Biochemist: What is the target, and where does the binder sit?

Structural biologist: It is a bacterial DUF1722 domain-containing protein. The site is a largely hydrophobic, helical surface with charged residues and loops alongside, covered by a two-helix minibinder.

Biochemist: The target sequence is: MSGARSSGVFIKFHAEHKLLLMSHSEKHCRQMGILLAQAPGRSSLNELSKKYEVLLLDGLKCMATVKKHVNVLQHMLGYFRELITADEKKEMLDIISQYAKSDLPLIVPLTLFRHYVRKYGVKYLADQYYLNPHPAELILKNHA

The starting binder is: MKKIKELEKKLQKAMAKFVDAIRALVSNPGSPEEQEKLEEEVRERFRRVVEVLNELFEALERQ

In silico complex, binder last:
């Protein structure tokens, strides 16, 4: 029984929701990552969970804006840097630009990214909640 | 052994409910009253995950 085993559940959750958290607050997402990285050998589960709860809720309360979504999309593009062709990169950048100008809803760049995740087998991105949201979330939240 | 598996199943259910609460919170159309209720639901479901984790680790210590 070690802190590493108890923190594994939070580490897995954080990894799967990292991009969602970034789209609400990159600051809180980073703080939660640091907290989990420091957890082994120092804190009890109860102490870790109390700190994580505060950061999680404070982060999720921040509004997910178009600018924050563009930041997340560009962050995801970095995972493809050495995998995609120049034409594919141009397509992804063009779609992100059109989303940033409010010419396209968020589901369009997300669908394109899901395609490239499948094509190139980028497992970290495949498991992200962010790439698999409920459609109503995209329509309602991203236009506020 | 069966107790550990029961607790692991319980943890999986608690995690699913916690993720569902997050989904409800992030998809909220902006009602301030509903926002606070959804935030509390996330806290309650997260704390339930922690409770089940504590039970699981206590059971593992007895092995």
């Amino acid at each position: 029984m070690s802190g590493a085993r108890s923190s594994g559940v939070f580490i897995k959750f954080h990894a799967e929701h990292k991009l969602l958290l970034m789209s609400h607050s990159e600051k809180h997402c980073r703080q939660m990552g640091i907290l989990l990285a420091q957890a082994p050998g120092r804190s009890s589960l109860n102490e870790l969970s109390k700190k994580y709860e505060v950061l999680l809720l404070d982060g999720l309360k921040c509004m997910a804006t178009v600018k924050k979504h563009v930041n997340v999309l560009q962050h995801m593009l970095g995972y493809f840097r050495e995998l995609i062709t120049a034409d594919e990169k141009k397509e992804m950048l063009d779609i992100i630009s059109q989303y940033a100008k409010s010419d396209l809803p968020l589901i369009v760049p997300l669908t394109l990214f899901r395609h490239y995740v499948r094509k190139y087998g980028v497992k970290y991105l495949a498991d992200q909640y962010y790439l698999n949201p409920h459609p109503a979330e995209l329509i309602l939240k991203n236009h506020a | 052994m069966k107790k550990i598996k029961e607790l692991e199943k319980k943890l999986q259910k608690a995690m699913a409910k916690f993720v569902d609460a997050i989904r409800a919170l992030v998809s909220n159309p902006g009602s301030p009253e509903e926002q606070e209720k959804l935030e509390e639901e996330v806290r309650e479901r997260f704390r339930r995950v922690v409770e089940v984790l504590n039970e699981l680790f206590e059971a593992l210590e007895r092995q």

How are variants judged?

Structural biologist: Structures and outcomes are all computed, not measured, with each effect resting on a model's score for the interface. Each variant is compared with the baseline, the best design so far. Changed residues are always the binder's, and the residues they contact are the target's.

Biochemist: What about serine 27 to glutamate, glutamate 39 to aspartate and valine 50 to leucine?

Structural biologist: Ser27 grazes target Glu137 and Leu140, Glu39 meets Leu57 and Lys61, and Val50 touches Leu45 and Ser49. The variant is far inferior by the score. No reliable pose emerges, so contacts cannot explain why.

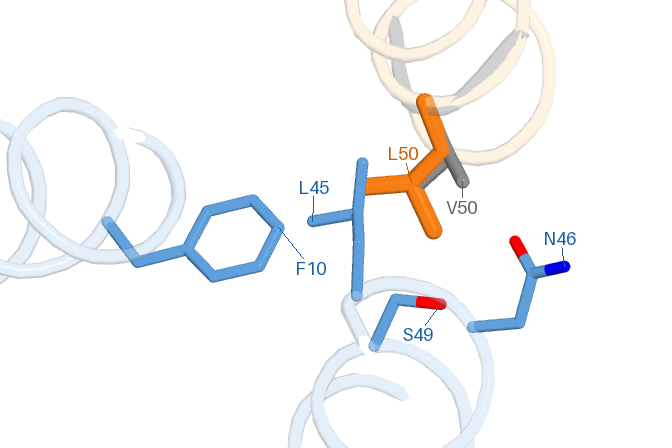
Valine 50 to leucine, overlaid on the baseline pose near target Leu45 and Ser49, with the old side chain gray, the new orange and target residues blue. Each close-up shows one of several predicted models, with close polar atoms joined by dashes; the text follows the consensus of the predictions, so the two can differ.

Biochemist: Methionine 15 to asparagine, valine 26 to isoleucine and valine 50 to tryptophan?

Structural biologist: Met15 lies against target Val9 and Phe13, Val26 against His24, and Val50 against Leu45 and Ser49. These changes are predicted to be advantageous and form the new baseline. The pose shifts, Asn15 makes only light contact, and Ile26 keeps His24. Trp50 reaches target Phe10, Leu36, Leu45, Leu48 and Ser49 and hydrogen-bonds to the Leu45 backbone. A broad ring with an NH donor plausibly suits this hydrophobic patch, though its effect is not isolated.

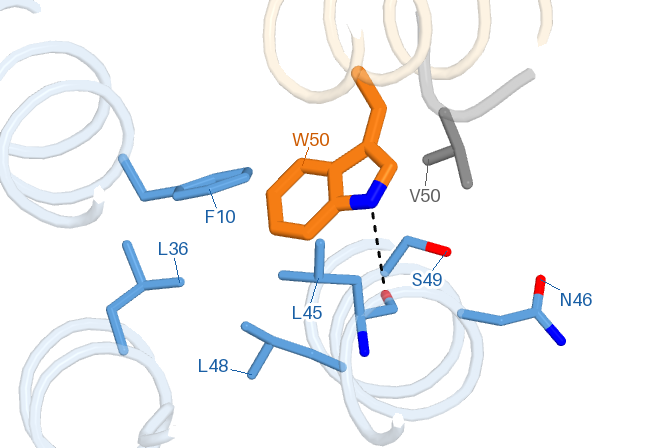
Valine 50 to tryptophan among target Phe10, Leu36, Leu45 and Leu48.

Biochemist: Leucine 25 to tryptophan, serine 27 to asparagine and glutamate 36 to lysine?

Structural biologist: Leu25 rests on target Leu60, Ser27 brushes Leu140, and Glu36 has no lasting contact. The score is essentially unchanged. Trp25 adds target Leu57 and Lys61, the other two make no stable contact, and binder Trp50 loses Leu36. Extra contact need not bring a gain.

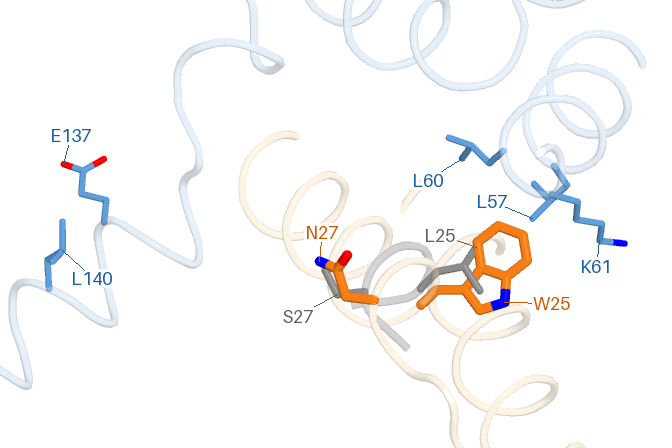
Leucine 25 to tryptophan and serine 27 to asparagine, with target Leu57, Leu60, Lys61 and Leu140.

Biochemist: Leucine 25 to tryptophan with glutamine 35 to lysine and leucine 60 to isoleucine?

Structural biologist: Leu25 touches target Leu60, Gln35 has no regular partner, and the binder's own Leu60 meets Ser6. The set is predicted to be tolerated, without gain. Trp25 spreads as before and Ile60 adds target Arg5, but binder Arg23 loses Asn132 and Pro133, perhaps offsetting them.

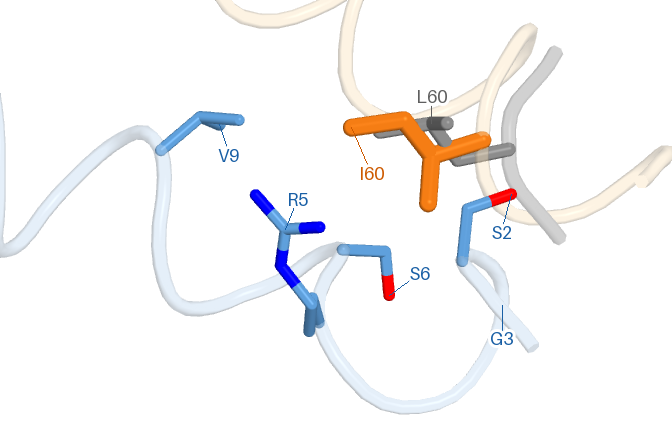
Leucine 60 to isoleucine beside target Arg5 and Ser6.

Biochemist: Leucine 25 to tryptophan with isoleucine 26 to threonine and asparagine 54 to valine?

Structural biologist: Leu25 contacts target Leu60, Ile26 contacts His24, and Asn54 skims Phe10 and Leu45. This variant is predicted to bind more tightly and becomes the baseline. Trp25 covers target Leu57, Leu60 and Lys61, Thr26 touches His24 and Leu60, and Val54 settles on Leu45. Since Trp25 brings no gain in the earlier sets, the other changes probably matter; valine suits a leucine neighbor better than a polar amide does.

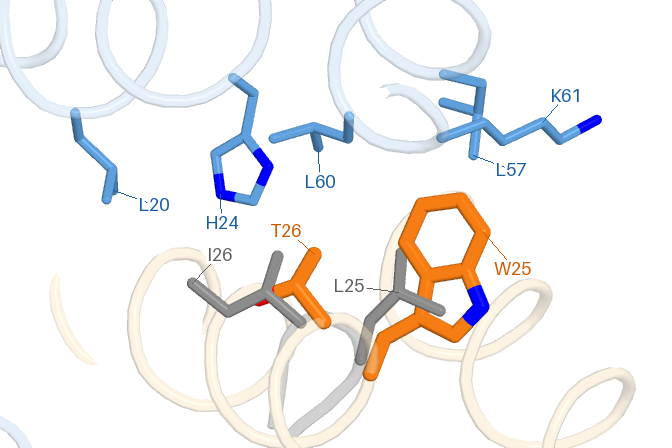
Leucine 25 to tryptophan and isoleucine 26 to threonine, near target His24, Leu57, Leu60 and Lys61.

Biochemist: Tryptophan 25 to tyrosine, glutamate 39 to serine and leucine 60 to lysine?

Structural biologist: Trp25 spans target Leu57, Leu60 and Lys61, Glu39 meets Leu57 and salt-bridges Lys61, and binder Leu60 touches Ser6. The variant scores about level. Tyr25 retains only target Leu60, Ser39 loses the bridge, and Lys60 meets Val9, so the lost contacts seem dispensable.

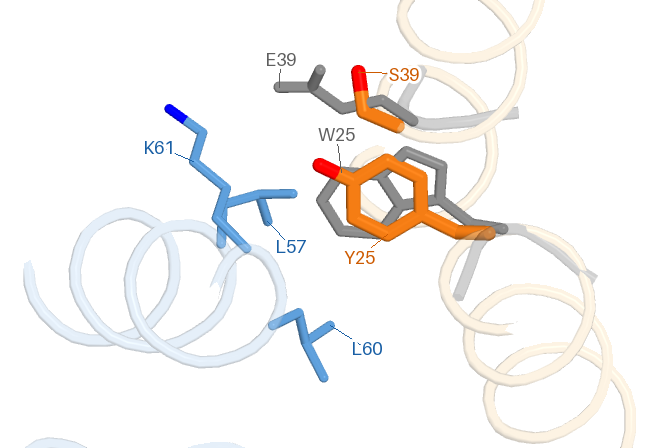
Tryptophan 25 to tyrosine and glutamate 39 to serine, facing target Leu57, Leu60 and Lys61.

Biochemist: Arginine 23 to threonine, tryptophan 50 to leucine and phenylalanine 57 to tryptophan?

Structural biologist: Arg23 hydrogen-bonds to the target backbone at Tyr129 and Asn132, Trp50 sits by Phe10 and Leu48, and Phe57 contacts Ser6, Ser7, Phe10, Arg42 and Leu45. Together the changes are expected to hurt badly. The pose moves, Thr23 disengages, Leu50 keeps only target Phe10, and Trp57 turns to Arg5, Gly8 and Val9. Losing hydrogen bonds and packing at once may explain it.

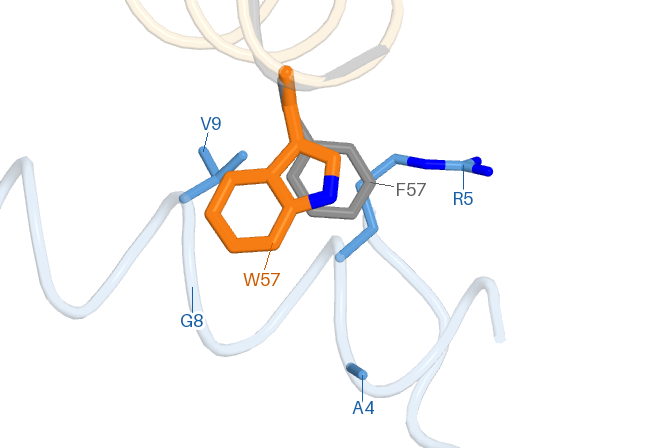
Phenylalanine 57 to tryptophan near target Arg5, Gly8 and Val9, with the old binder overlaid on the new pose.

Biochemist: Phenylalanine 18 to leucine, arginine 23 to tyrosine and phenylalanine 57 to alanine?

Structural biologist: Phe18 lies on target Phe13, His17 and Leu56, Arg23 holds the backbone at Tyr129 and Asn132, and Phe57 spans Ser6, Phe10, Leu45 and neighbors. All three together are predicted to be tolerated, with no gain. Leu18 keeps target Phe13, Tyr23 meets Leu20, Pro133 and Glu137, and Ala57 keeps Ser6 and Phe10. Apparently none of the original side chains is indispensable.

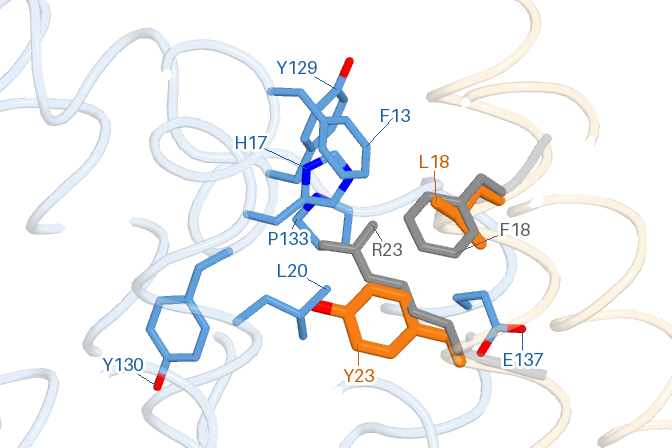
Arginine 23 to tyrosine and phenylalanine 18 to leucine, with target Phe13, Leu20, Pro133 and Glu137.

Biochemist: Phenylalanine 18 to alanine, arginine 23 to phenylalanine and leucine 60 to threonine?

Structural biologist: The old residues touch target Phe13, the backbone around Asn132, and Ser6, respectively. Much weaker binding is predicted. Ala18 loses contact, Phe23 meets target Leu20 and Leu138, and Thr60 grazes Val9. Unlike leucine, alanine may be too short to cover target Phe13.

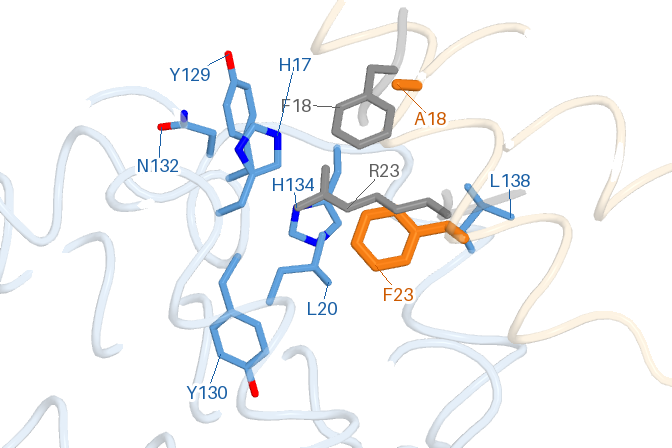
Arginine 23 to phenylalanine and phenylalanine 18 to alanine, near target His17, Leu20 and Leu138.

Biochemist: Arginine 23 to lysine, valine 42 to phenylalanine and phenylalanine 46 to leucine?

Structural biologist: Arg23 bonds to the target backbone, Val42 brushes Leu57 and Leu60, and Phe46 nestles against Phe13, Tyr52, Glu53 and Leu56. The combination is predicted to be severely damaging. There is no dependable pose, but losing a ring between two target aromatics could contribute.

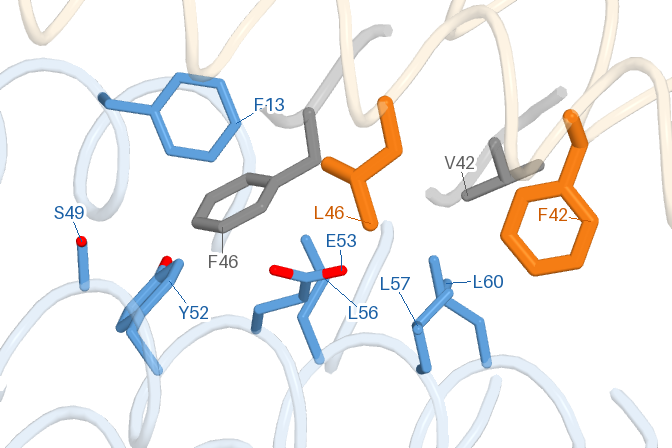
Phenylalanine 46 to leucine and valine 42 to phenylalanine, by target Phe13, Tyr52 and Leu57.

Biochemist: Phenylalanine 18 to tyrosine, tryptophan 50 to tyrosine and phenylalanine 57 to leucine?

Structural biologist: Phe18 covers target Phe13, while Trp50 and Phe57 both touch Phe10 and Leu45. By the score, this is greatly inferior. The model finds no convincing pose. Since position 57 accepts alanine in another variant, suspicion leans toward the tyrosines.

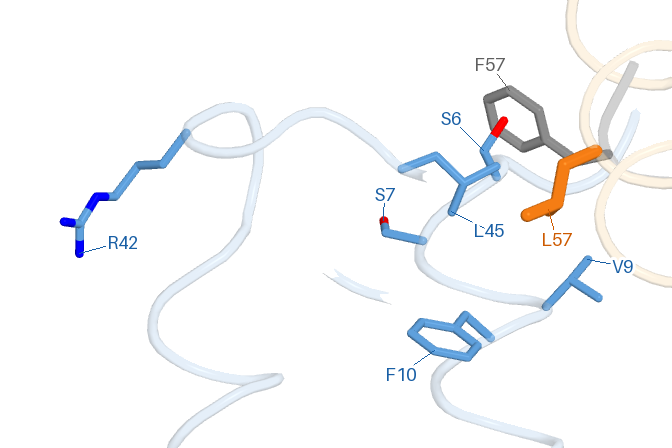
Phenylalanine 57 to leucine near target Ser6, Phe10 and Leu45.

Biochemist: Aspartate 20 to tyrosine, valine 42 to isoleucine and leucine 53 to alanine?

Structural biologist: Asp20 skims target His134, Val42 skims Leu57 and Leu60, and Leu53 presses on Val9, Phe10 and Phe13. The variant is expected to hurt. Tyr20 finds no partner, Ile42 meets target Leu57, and Ala53 keeps only Phe10, probably leaving a hydrophobic gap.

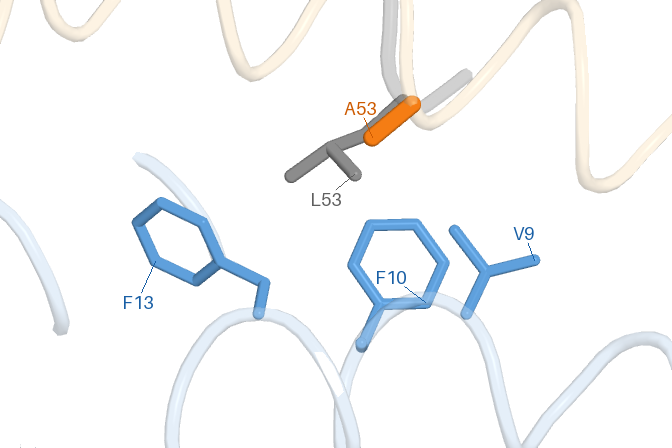
Leucine 53 to alanine opposite target Val9, Phe10 and Phe13.

Biochemist: Phenylalanine 18 to tryptophan, valine 19 to histidine and phenylalanine 46 to leucine?

Structural biologist: Phe18 and Phe46 share target Phe13 and Leu56, and Val19 touches Tyr129. It is predicted to bind far more weakly. No pose is trustworthy, though reshaping both phenylalanines may spoil their shared fit.

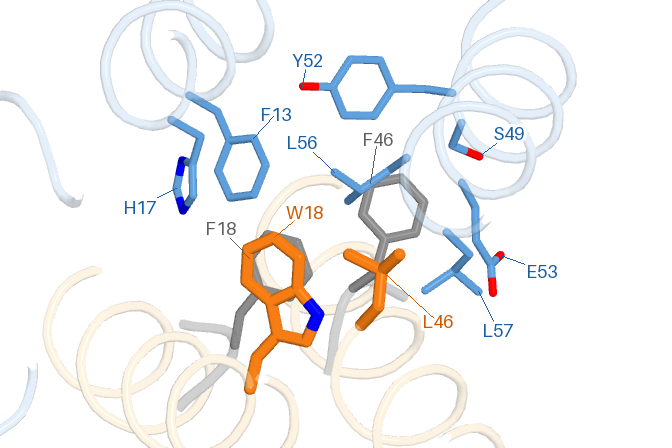
Phenylalanine 46 to leucine and phenylalanine 18 to tryptophan, around target Phe13 and Leu56.

Biochemist: Isoleucine 22 to tryptophan, valine 42 to tryptophan and glutamate 61 to glutamine?

Structural biologist: Ile22 touches target Leu20 and Leu60, Val42 grazes Leu57 and Leu60, and Glu61 hydrogen-bonds to Ser6. These are predicted to be highly damaging. Trp22 adds target His24, Trp42 meets Leu57, and Gln61 loses the bond. Binder Phe18 parts from target Phe13 and His17, suggesting the bulky rings prop the surfaces apart.

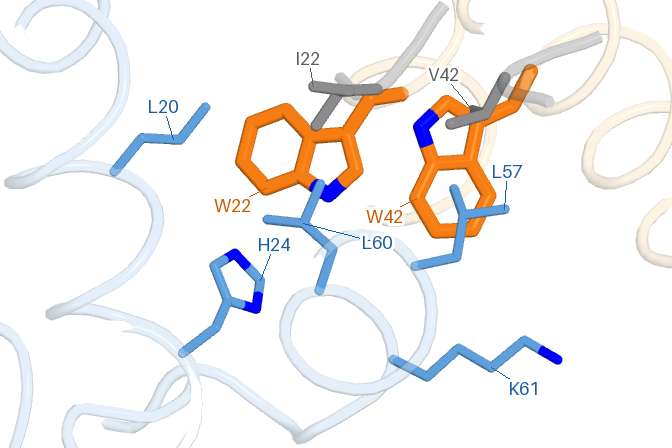
Isoleucine 22 to tryptophan and valine 42 to tryptophan, against target Leu20, His24, Leu57 and Leu60.

Biochemist: Phenylalanine 18 to tryptophan, phenylalanine 46 to valine and leucine 60 to methionine?

Structural biologist: Both phenylalanines contact target Phe13 and Leu56, and binder Leu60 contacts Ser6. The result is far inferior by the score. No credible pose remains to explain it, but the same pair is disturbed again.

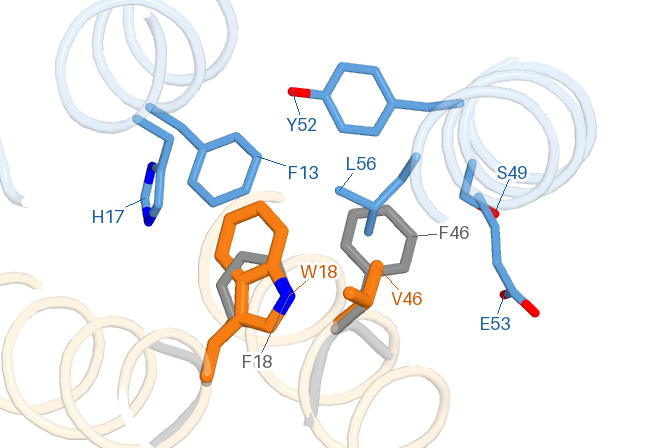
Phenylalanine 18 to tryptophan and phenylalanine 46 to valine, overlaid on the baseline pose near target Phe13 and Leu56.

Biochemist: Alanine 24 to methionine, phenylalanine 46 to histidine and glutamate 61 to glutamine?

Structural biologist: Ala24 lacks a partner, Phe46 contacts target Phe13, Tyr52, Glu53 and Leu56, and Glu61 bonds to Ser6. Weaker binding is predicted. Met24 and Gln61 make no lasting contact, His46 loses target Phe13, and binder Arg47 loses its salt bridge to Glu53. A smaller, polar ring probably fills this spot less well.

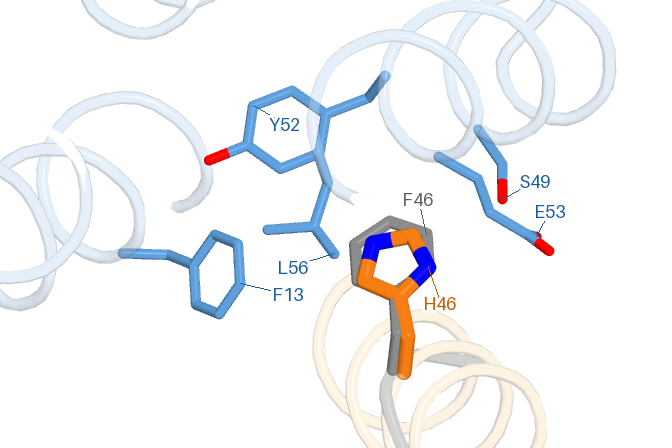
Phenylalanine 46 to histidine among target Phe13, Tyr52, Glu53 and Leu56.

Biochemist: Which design is best overall?

Structural biologist: The baseline carrying Asn15, Trp25, Thr26, Trp50 and Val54 is far superior to the start by the score, with a confidently predicted interface.

Its sequence is: MKKIKELEKKLQKANAKFVDAIRAWTSNPGSPEEQEKLEEEVRERFRRVWEVLVELFEALERQ

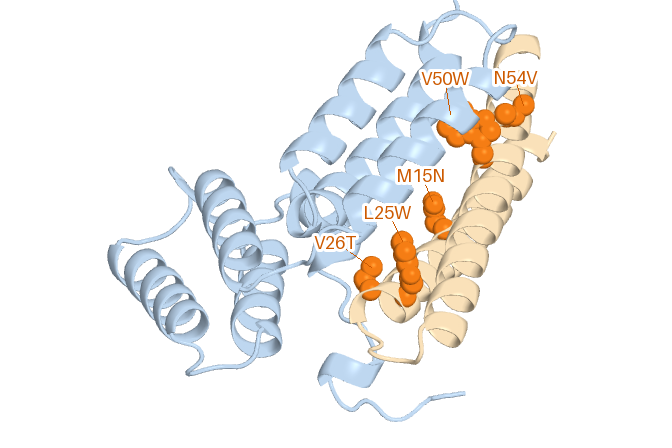
The final complex, target pale blue and binder pale orange, with side chains that differ from the start as orange spheres.

Biochemist: What does this target want from a binder?

Structural biologist: The predictions favor hydrophobic coverage of target Phe10, Phe13 and their neighbors, although grouped changes leave individual roles uncertain. On the binder, that means tryptophan at 50, phenylalanine at 46, leucine at 53, and phenylalanine or leucine at 18. Valine at 54 and threonine at 26 accompany a gain. Binder Arg23 reaches the target backbone and Arg43 and Arg47 pair with target Glu53, while binder positions 25, 39, 57 and 60 allow some variety. The predictions argue against replacing Phe46 or Trp50, shrinking 18 or 53 to alanine, enlarging 18, or crowding 22 and 42 with large rings.